# Fitting a helical minibinder to the loops of a pentapeptide repeat protein

How does a helix grip a surface made largely of polar loops? This site, on a pentapeptide repeat-containing protein from an Anaerolineae bacterium, presents serines, asparagine, glutamine, aspartates and arginines, with only scattered hydrophobic side chains. Covering polar groups means taking away their water, so a binder has to offer something in return.

Target sequence: MAKITEDEFRETVQHQRDLGKVPAFRRMDLSNLGLYEADLDGVDLSGSDLSAANLGKAKLRKAILANADLSGVDFALADLSGADLSGADMLQTNLRDANLTGARLRGAVLTGVNLAGATLDDTDLAGLQFDAYTRWPVGFDPKAAGAVRSRA

Starting binder sequence: DERLEAIAQQLDHKAELVEESGSEEAAAVVMEQYQVFDEAVQAKSPKEQSEILKKLYKIMKKLRDLL

The predicted pose of the binder on its target:
């Protein structure tokens, strides 16, 4: 699988937006890219490998991340409001202080995810898997919201 | 490092489950996890560490599928 560089990614986003298109990177290798503070609102990243990428403070409002590999991604302080994270594998993802208002996390795997300080208002958590090492915002009850604790 | 400590805790937890299971295949994956984790701890730069951790996440998912 060919790996896109940070420069190629930025150029493609800009080029597609210059054409009036919504940038799309479906089922691509975007792993380990440095995308701190990137503006990726509405971008389609579905099925892509974003493992180990740095997306701290990124704008990902209404982005499509369905079924993406988000293992080890840094989303600290990112705006993921309205994003579709359905079925994403988020092993060891950092979502500290992230905005997930209205996000869809149905069926996502949140093993070891750090959600401390995250905003989870109006999120869809049905069928999401978490474990003993998933850190939830203070006072949040994931089981009441429909999340399922993984045994392993 | 908070991230590395969190990973270490999860590796130790999985190692206990595998020991209880008696699976030789899973035990080999546990050994691979620890070897790669040690490489990540000894990485000489954040970029090198991130690449090694990417490899570790794949191995952790492999073990998850065996359990």
């Amino acid at each position: 699988m060919a790996k896109i560089t940070e420069d190629e990614f930025r150029e493609t986003v800009q080029h597609q937006r210059d054409l009036g298109k919504v940038p799309a990177f479906r089922r691509m290798d975007l792993s380990n890219l440095g995308l701190y503070e990137a503006d990726l609102d509405g971008v389609d990243l579905s099925g892509s490998d974003l493992s180990a990428a740095n997306l701290g403070k990124a704008k990902l409002r209404k982005a499509i991340l369905a079924n993406a590999d988000l293992s080890g991604v840094d989303f600290a302080l990112a705006d993921l409001s309205g994003a579709d994270l359905s079925g994403a594998d988020m092993l060891q993802t950092n979502l500290r202080d992230a905005n997930l208002t209205g996000a869809r996390l149905r069926g996502a795997v949140l093993t070891g995810v750090n959600l401390a300080g995250a905003t989870l208002d109006d999120t869809d958590l049905a069928g999401l898997q978490f474990d003993a090492y998933t850190r939830w915002p203070v006072g949040f009850d994931p089981k009441a919201a429909g999340a399922v604790r993984s045994r392993a | 490092d908070e991230r590395l400590e969190a990973i270490a805790q999860q590796l130790d937890h999985k190692a206990e489950l595998v020991e209880e299971s008696g699976s030789e295949e899973a035990a080999a994956v546990v050994m691979e996890q620890y070897q790669v984790f040690d490489e990540a701890v000894q990485a000489k730069s954040p970029k090198e560490q991130s690449e090694i951790l990417k490899k570790l996440y794949k191995i952790m998912k492999k073990l998850r599928d065996l359990l």

The 67-residue binder meets the site with helices 1 and 3. Each step makes substitutions in the current lead, initially the starting design, and is compared with it. All structures and binding outcomes here come from computation, and none is an experimental measurement.

## 1. K54R/R64Q

Both positions lie on binder helix 3. Lys54 rests against and hydrogen-bonds to target Ser31, near the like charge of target Lys3, while Arg64 forms a salt bridge with target Asp89.

The variant's predicted affinity is lower than the starting design's. The model cannot place it reliably, so its contacts are unknown. Glutamine cannot keep the salt bridge, a plausible cost, but K54R may contribute too.

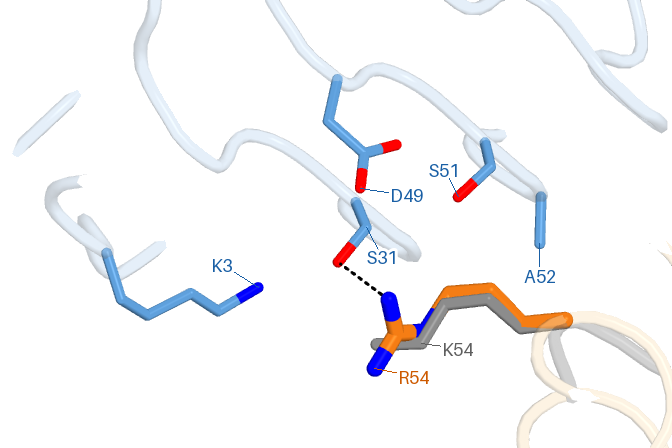
K54R near target Lys3, Ser31 and Asp49, with the old side chain in gray, the new one in orange and target residues in blue. Throughout, dashed lines are the polar contacts of just the one model drawn; some don't hold up in repeat predictions, and the text doesn't count them.

## 2. S50Y

Ser50, on binder helix 3, hydrogen-bonds to target Asn32.

Modelled binding after S50Y is worse than the current lead's, and no dependable complex emerges. Tyrosine keeps a hydroxyl but carries it on a bulky ring, probably too far out to serve the same partner.

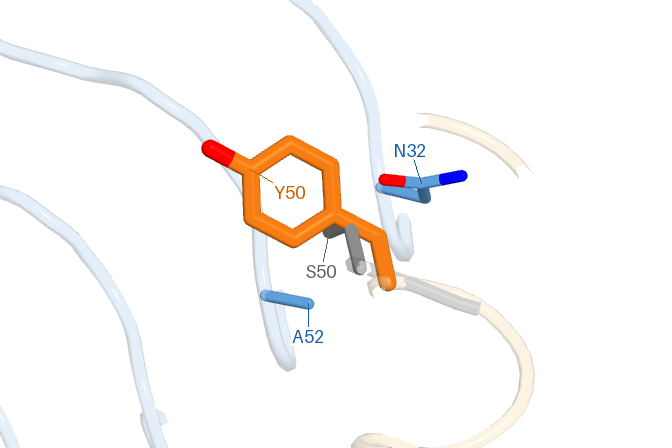
S50Y beside target Asn32 and Ala52.

## 3. I7K/Q9N

On binder helix 1, Ile7 lies against target Gln92, and Gln9 against target Tyr133.

This variant is predicted to be a weaker binder, and its placement is uncertain. Lysine brings charge into a nonpolar side chain's contact, while asparagine shortens the reach toward Tyr133. Either could be responsible.

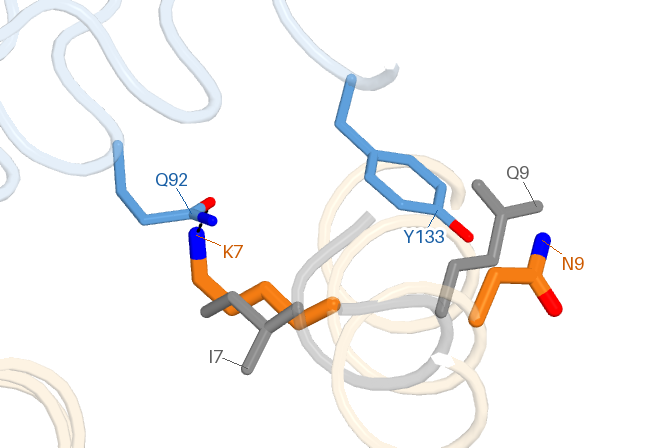
I7K/Q9N with target Gln92 and Tyr133.

## 4. D1S/I7V

Binder Asp1, at the N-terminus, has no persistent target contact, and Ile7 leans on target Gln92.

Computed affinity is higher, and this variant becomes the current lead. Ser1 stays free and Val7 only grazes Gln92, but binder Arg3 gains a hydrogen bond to that residue's backbone. The smaller valine may let helix 1 settle differently, or serine may favor the start of the helix; the pair does not separate these possibilities.

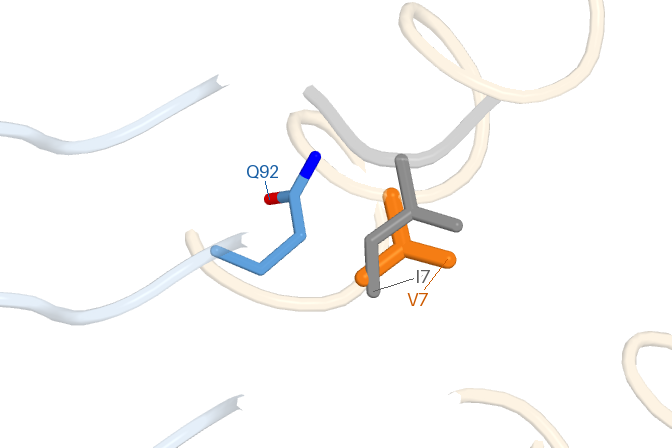
I7V next to target Gln92.

## 5. K61F/R64K

On binder helix 3, Lys61 forms a salt bridge with target Asp69 and a hydrogen bond with target Ser71. Arg64 pairs with target Asp89.

Predicted binding is far worse than the current lead's, with no trustworthy arrangement of the complex. Phenylalanine can make neither of Lys61's polar interactions, and lysine at 64 keeps the charge but lacks arginine's reach and broad guanidinium group. Both aspartates may be left poorly partnered.

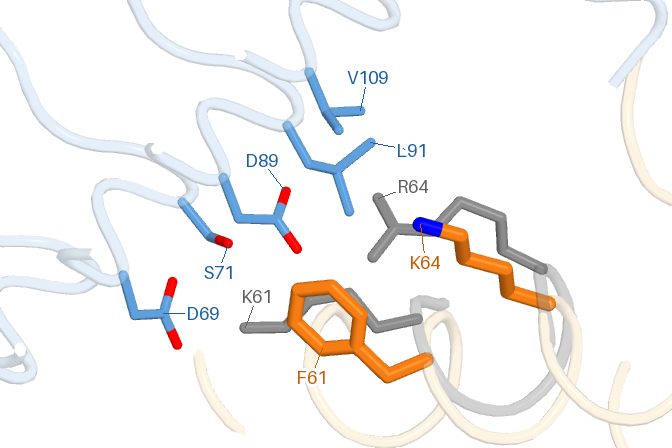
K61F/R64K, overlaid on the earlier design's pose, with target Asp69, Ser71 and Asp89.

## 6. R3L

Arg3, early in binder helix 1, lies over target Gly72 and hydrogen-bonds to the backbone of both Gly72 and Gln92.

R3L is expected to be a weaker binder than the current lead. Leu3 makes no lasting target contact. The exposed backbone here seems to call for a long side chain with a hydrogen-bond donor, which leucine cannot supply.

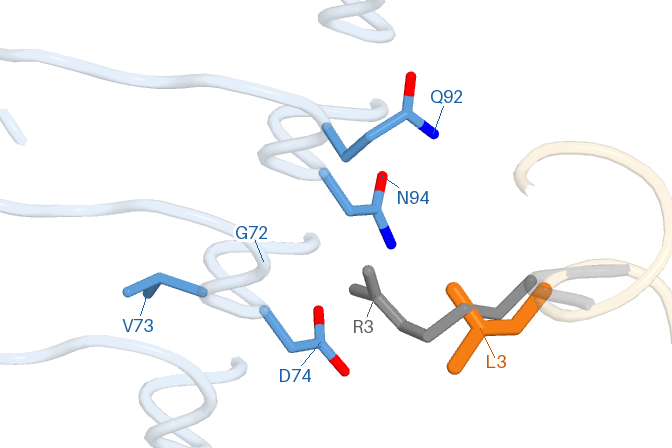
R3L near target Gly72 and Gln92.

## 7. Y57F

Tyr57, on binder helix 3, covers target Ser71, Gly72 and Gln92.

The variant's modelled affinity is lower. Phe57 covers the same residues, yet binder Arg3 loses its hydrogen bond to the Gln92 backbone. Since only a hydroxyl is removed, that group may help organize this polar corner, although it has no identified hydrogen bond to the target.

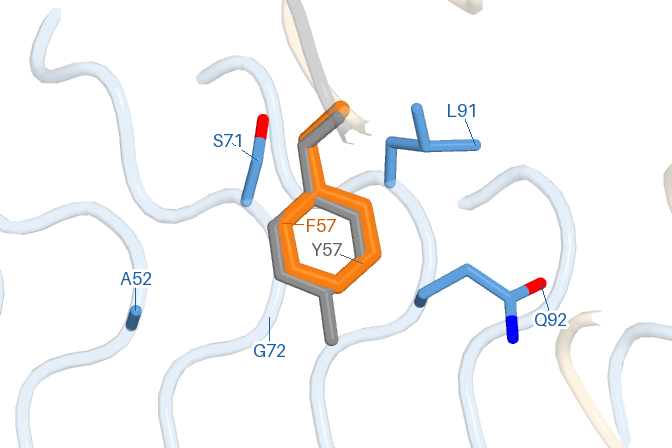
Y57F against target Ser71, Gly72 and Gln92.

## 8. R64D

This step changes only binder Arg64, the salt-bridge partner of target Asp89.

Binding after R64D is computed to be far worse, and the model finds no convincing placement. A favorable charge pair presumably gives way to repulsion between carboxylates. This shows that position 64 matters in its own right, though reversing a charge is harsher than removing it.

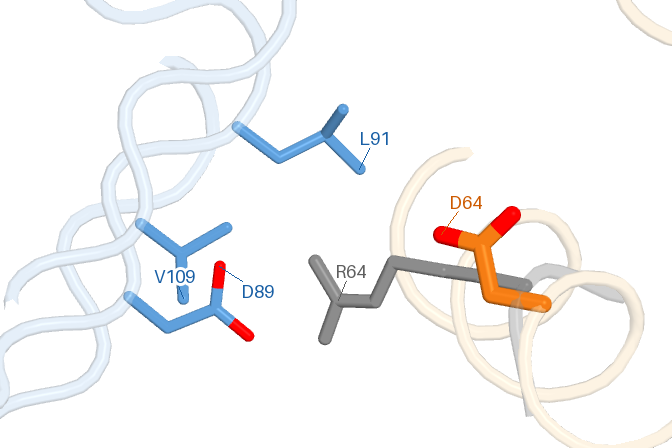
R64D, overlaid on the earlier design's pose, with target Asp89, Leu91 and Val109.

## 9. H13N/R64L

His13, on binder helix 1, sits against target Tyr133, while Arg64 on helix 3 pairs with target Asp89.

The variant is predicted to be a much weaker binder, with no reliable docking geometry. Leucine offers Asp89 no charge partner, which fits the other replacements of Arg64. Losing the histidine ring beside Tyr133 may add to the cost.

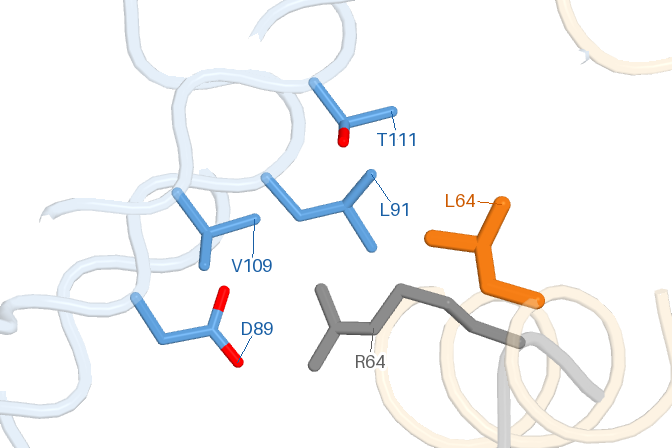
R64L with target Asp89, Leu91, Val109 and Thr111.

## 10. H13V/L17Q

A turn apart on binder helix 1, His13 contacts target Tyr133 and Leu17 contacts target Ala152.

Predicted affinity falls below the current lead's. Val13 and Gln17 keep those partners, while binder Gln10 switches its hydrogen bond from target Asp131 to Gln92. Valine may cover the tyrosine less well, and polar glutamine may suit alanine's methyl group less than leucine does, but their effects cannot be separated.

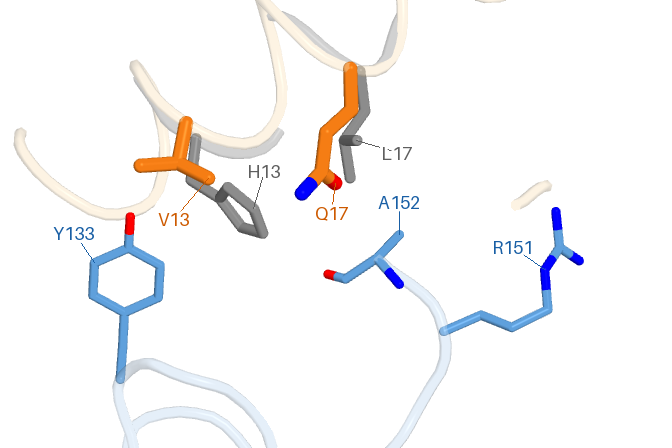
H13V/L17Q beside target Tyr133, Arg151 and Ala152.

## 11. M60S/K61N

On binder helix 3, Met60 nestles against target Leu91, and Lys61 engages target Asp69 and Ser71.

Modelled binding is far worse, and the complex is poorly defined. Serine is too small to replace methionine's hydrophobic contact, and asparagine cannot form lysine's salt bridge. Both also favor helices less than the residues they replace, so several causes are possible.

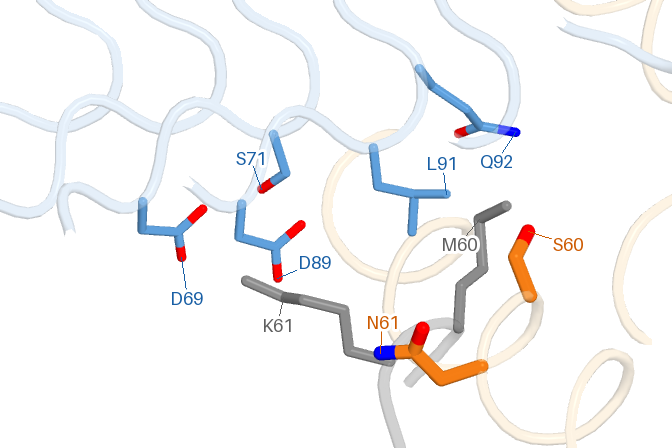
M60S/K61N with target Asp69, Ser71 and Leu91.

## 12. Y57H/R64S

Binder Tyr57 spreads over target Ser71, Gly72 and Gln92, and Arg64, two turns along, reaches target Asp89.

This variant is expected to bind much more weakly, and the model cannot settle on its position. Losing the Asp89 salt bridge is again a likely factor. Histidine's smaller ring might also cover the loops less well, but it is not tested alone.

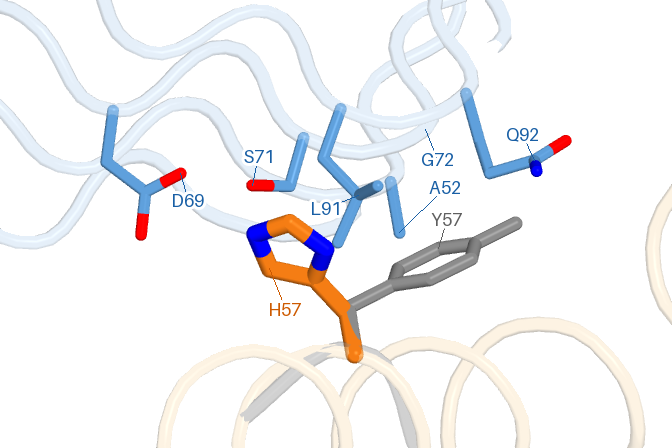
Y57H, overlaid on the earlier design's pose, with target Ser71, Gly72 and Gln92.

## 13. E2L/R3N

At the start of binder helix 1, Glu2 just brushes target Asn114, and Arg3 hydrogen-bonds to the backbone of target Gly72 and Gln92.

Computed affinity is lower than the current lead's. Neither new residue holds a target contact, although binder His13 gains a hydrogen bond to the backbone of target Arg151. Asparagine has a donor but is probably too short to use it here; E2L may also play a part.

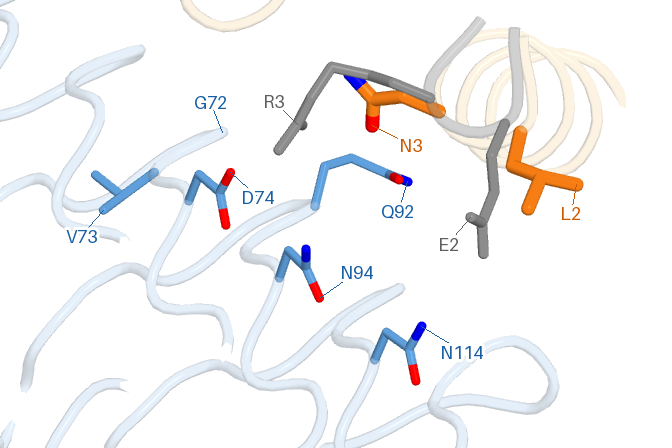
E2L/R3N near target Gly72, Gln92 and Asn114.

## 14. R3Y/M31R

Binder Arg3 engages the backbone of target Gly72 and Gln92, whereas Met31, on helix 2, has no sustained target contact.

Predicted binding is better, and both substitutions join the current lead. Tyr3 keeps the hydrogen bond to the Gln92 backbone but not the Gly72 contacts, and Arg31 stays off the target. Binder Gln10 now rests against Gln92, while Tyr57 loses touch with it. Tyrosine plausibly supplies reach and a donor on a more rigid side chain, though an indirect benefit from M31R cannot be excluded.

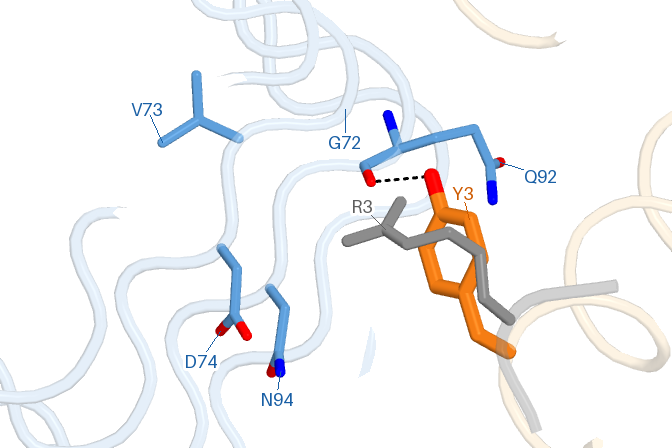
R3Y near target Gly72 and Gln92.

## 15. E51L

Glu51, on binder helix 3, hydrogen-bonds to target Asn32.

E51L is modelled as about equally effective, and the current lead keeps Glu51. Leu51 lies against Asn32, the backbone of binder Ser50 hydrogen-bonds to that asparagine, and binder Lys54 gains a salt bridge with target Asp49. These contacts may roughly offset the lost hydrogen bond.

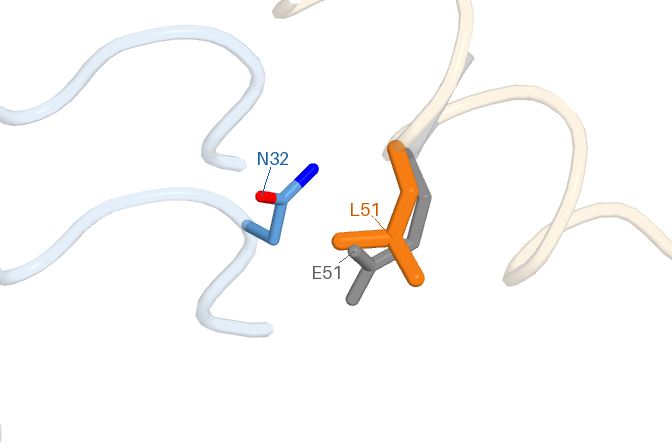
E51L beside target Asn32.

## 16. K14F

Lys14, on binder helix 1, touches target Ala152.

Predicted affinity is far higher, and K14F is carried into the current lead. Phe14 lies against both Ala152 and target Thr111. Binder Arg64 now contacts these same residues and hydrogen-bonds to Thr111. The ring probably covers their methyl groups better than a flexible, charged lysine, and may help seat Arg64 as well.

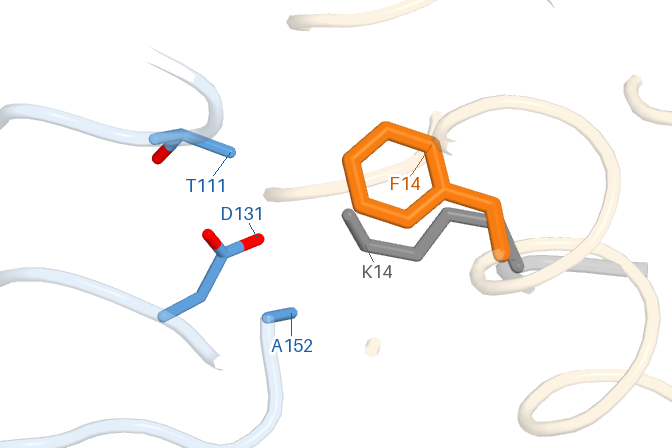
K14F with target Thr111, Asp131 and Ala152.

## 17. E2F/K47Q

Binder Glu2 now makes only a glancing contact with target Arg135, and Lys47, on helix 3, a similarly light one with target Asn32.

Computed binding is worse than the current lead's. Neither replacement keeps a persistent contact. Binder Tyr3 loses its hydrogen bond to the backbone of target Gln92, while Tyr57 regains contact with that residue. The lost bond may explain the decline, but the contacts do not reveal which substitution disturbs it.

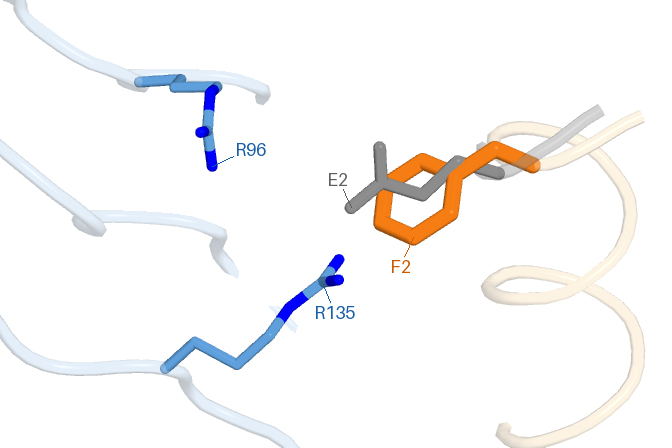
E2F near target Arg96 and Arg135.

## The resulting design and what the target wants

The best design overall comes from step 16 and carries D1S/R3Y/I7V/K14F/M31R. It is predicted to bind far better than the starting design, with a confidently modelled interface.

Final binder sequence: SEYLEAVAQQLDHFAELVEESGSEEAAAVVREQYQVFDEAVQAKSPKEQSEILKKLYKIMKKLRDLL

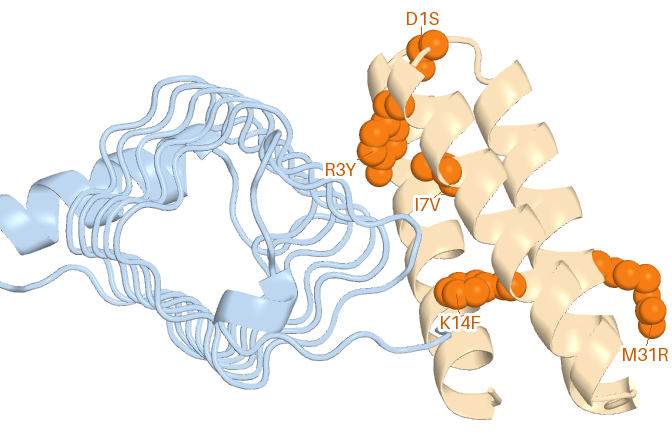
The whole final complex, with the target in pale blue, the binder in pale orange and side chains that differ from the start as orange spheres.

On binder helix 3, the predictions favor long, positive side chains facing the target's aspartates: Arg64 for Asp89 and Lys61 for Asp69. Every variant replacing either fares worse, although only R64D isolates one of them. Alongside, they favor Tyr57, hydroxyl included, over target Ser71 and Gly72, and are consistent with hydrophobic Met60 against target Leu91. Near target Asn32, binder position 50 prefers small serine to tyrosine, while 51 accepts glutamate or leucine. Binder Lys54 keeps its hydrogen bond to target Ser31.

On binder helix 1, the clearest predicted gain is an aromatic ring at 14, covering target Thr111 and Ala152. Position 3 appears to need a long donor, tyrosine or arginine, for the backbone of target Gln92, and valine suffices at 7. Binder Gln9 and His13 flank target Tyr133, Gln10 hydrogen-bonds to target Gln92 and Asp131, Leu17 covers target Arg151 and Ala152, and Glu20 pairs with Arg151. The individual worth of these supporting contacts is untested.

The predictions argue against negative charge at binder position 64, a bulky ring at 50, a short or nonpolar side chain at 3, and trading away the charge pairs on helix 3. They favor adding hydrophobic surface where the target has nonpolar atoms to cover, while keeping partners for its polar groups.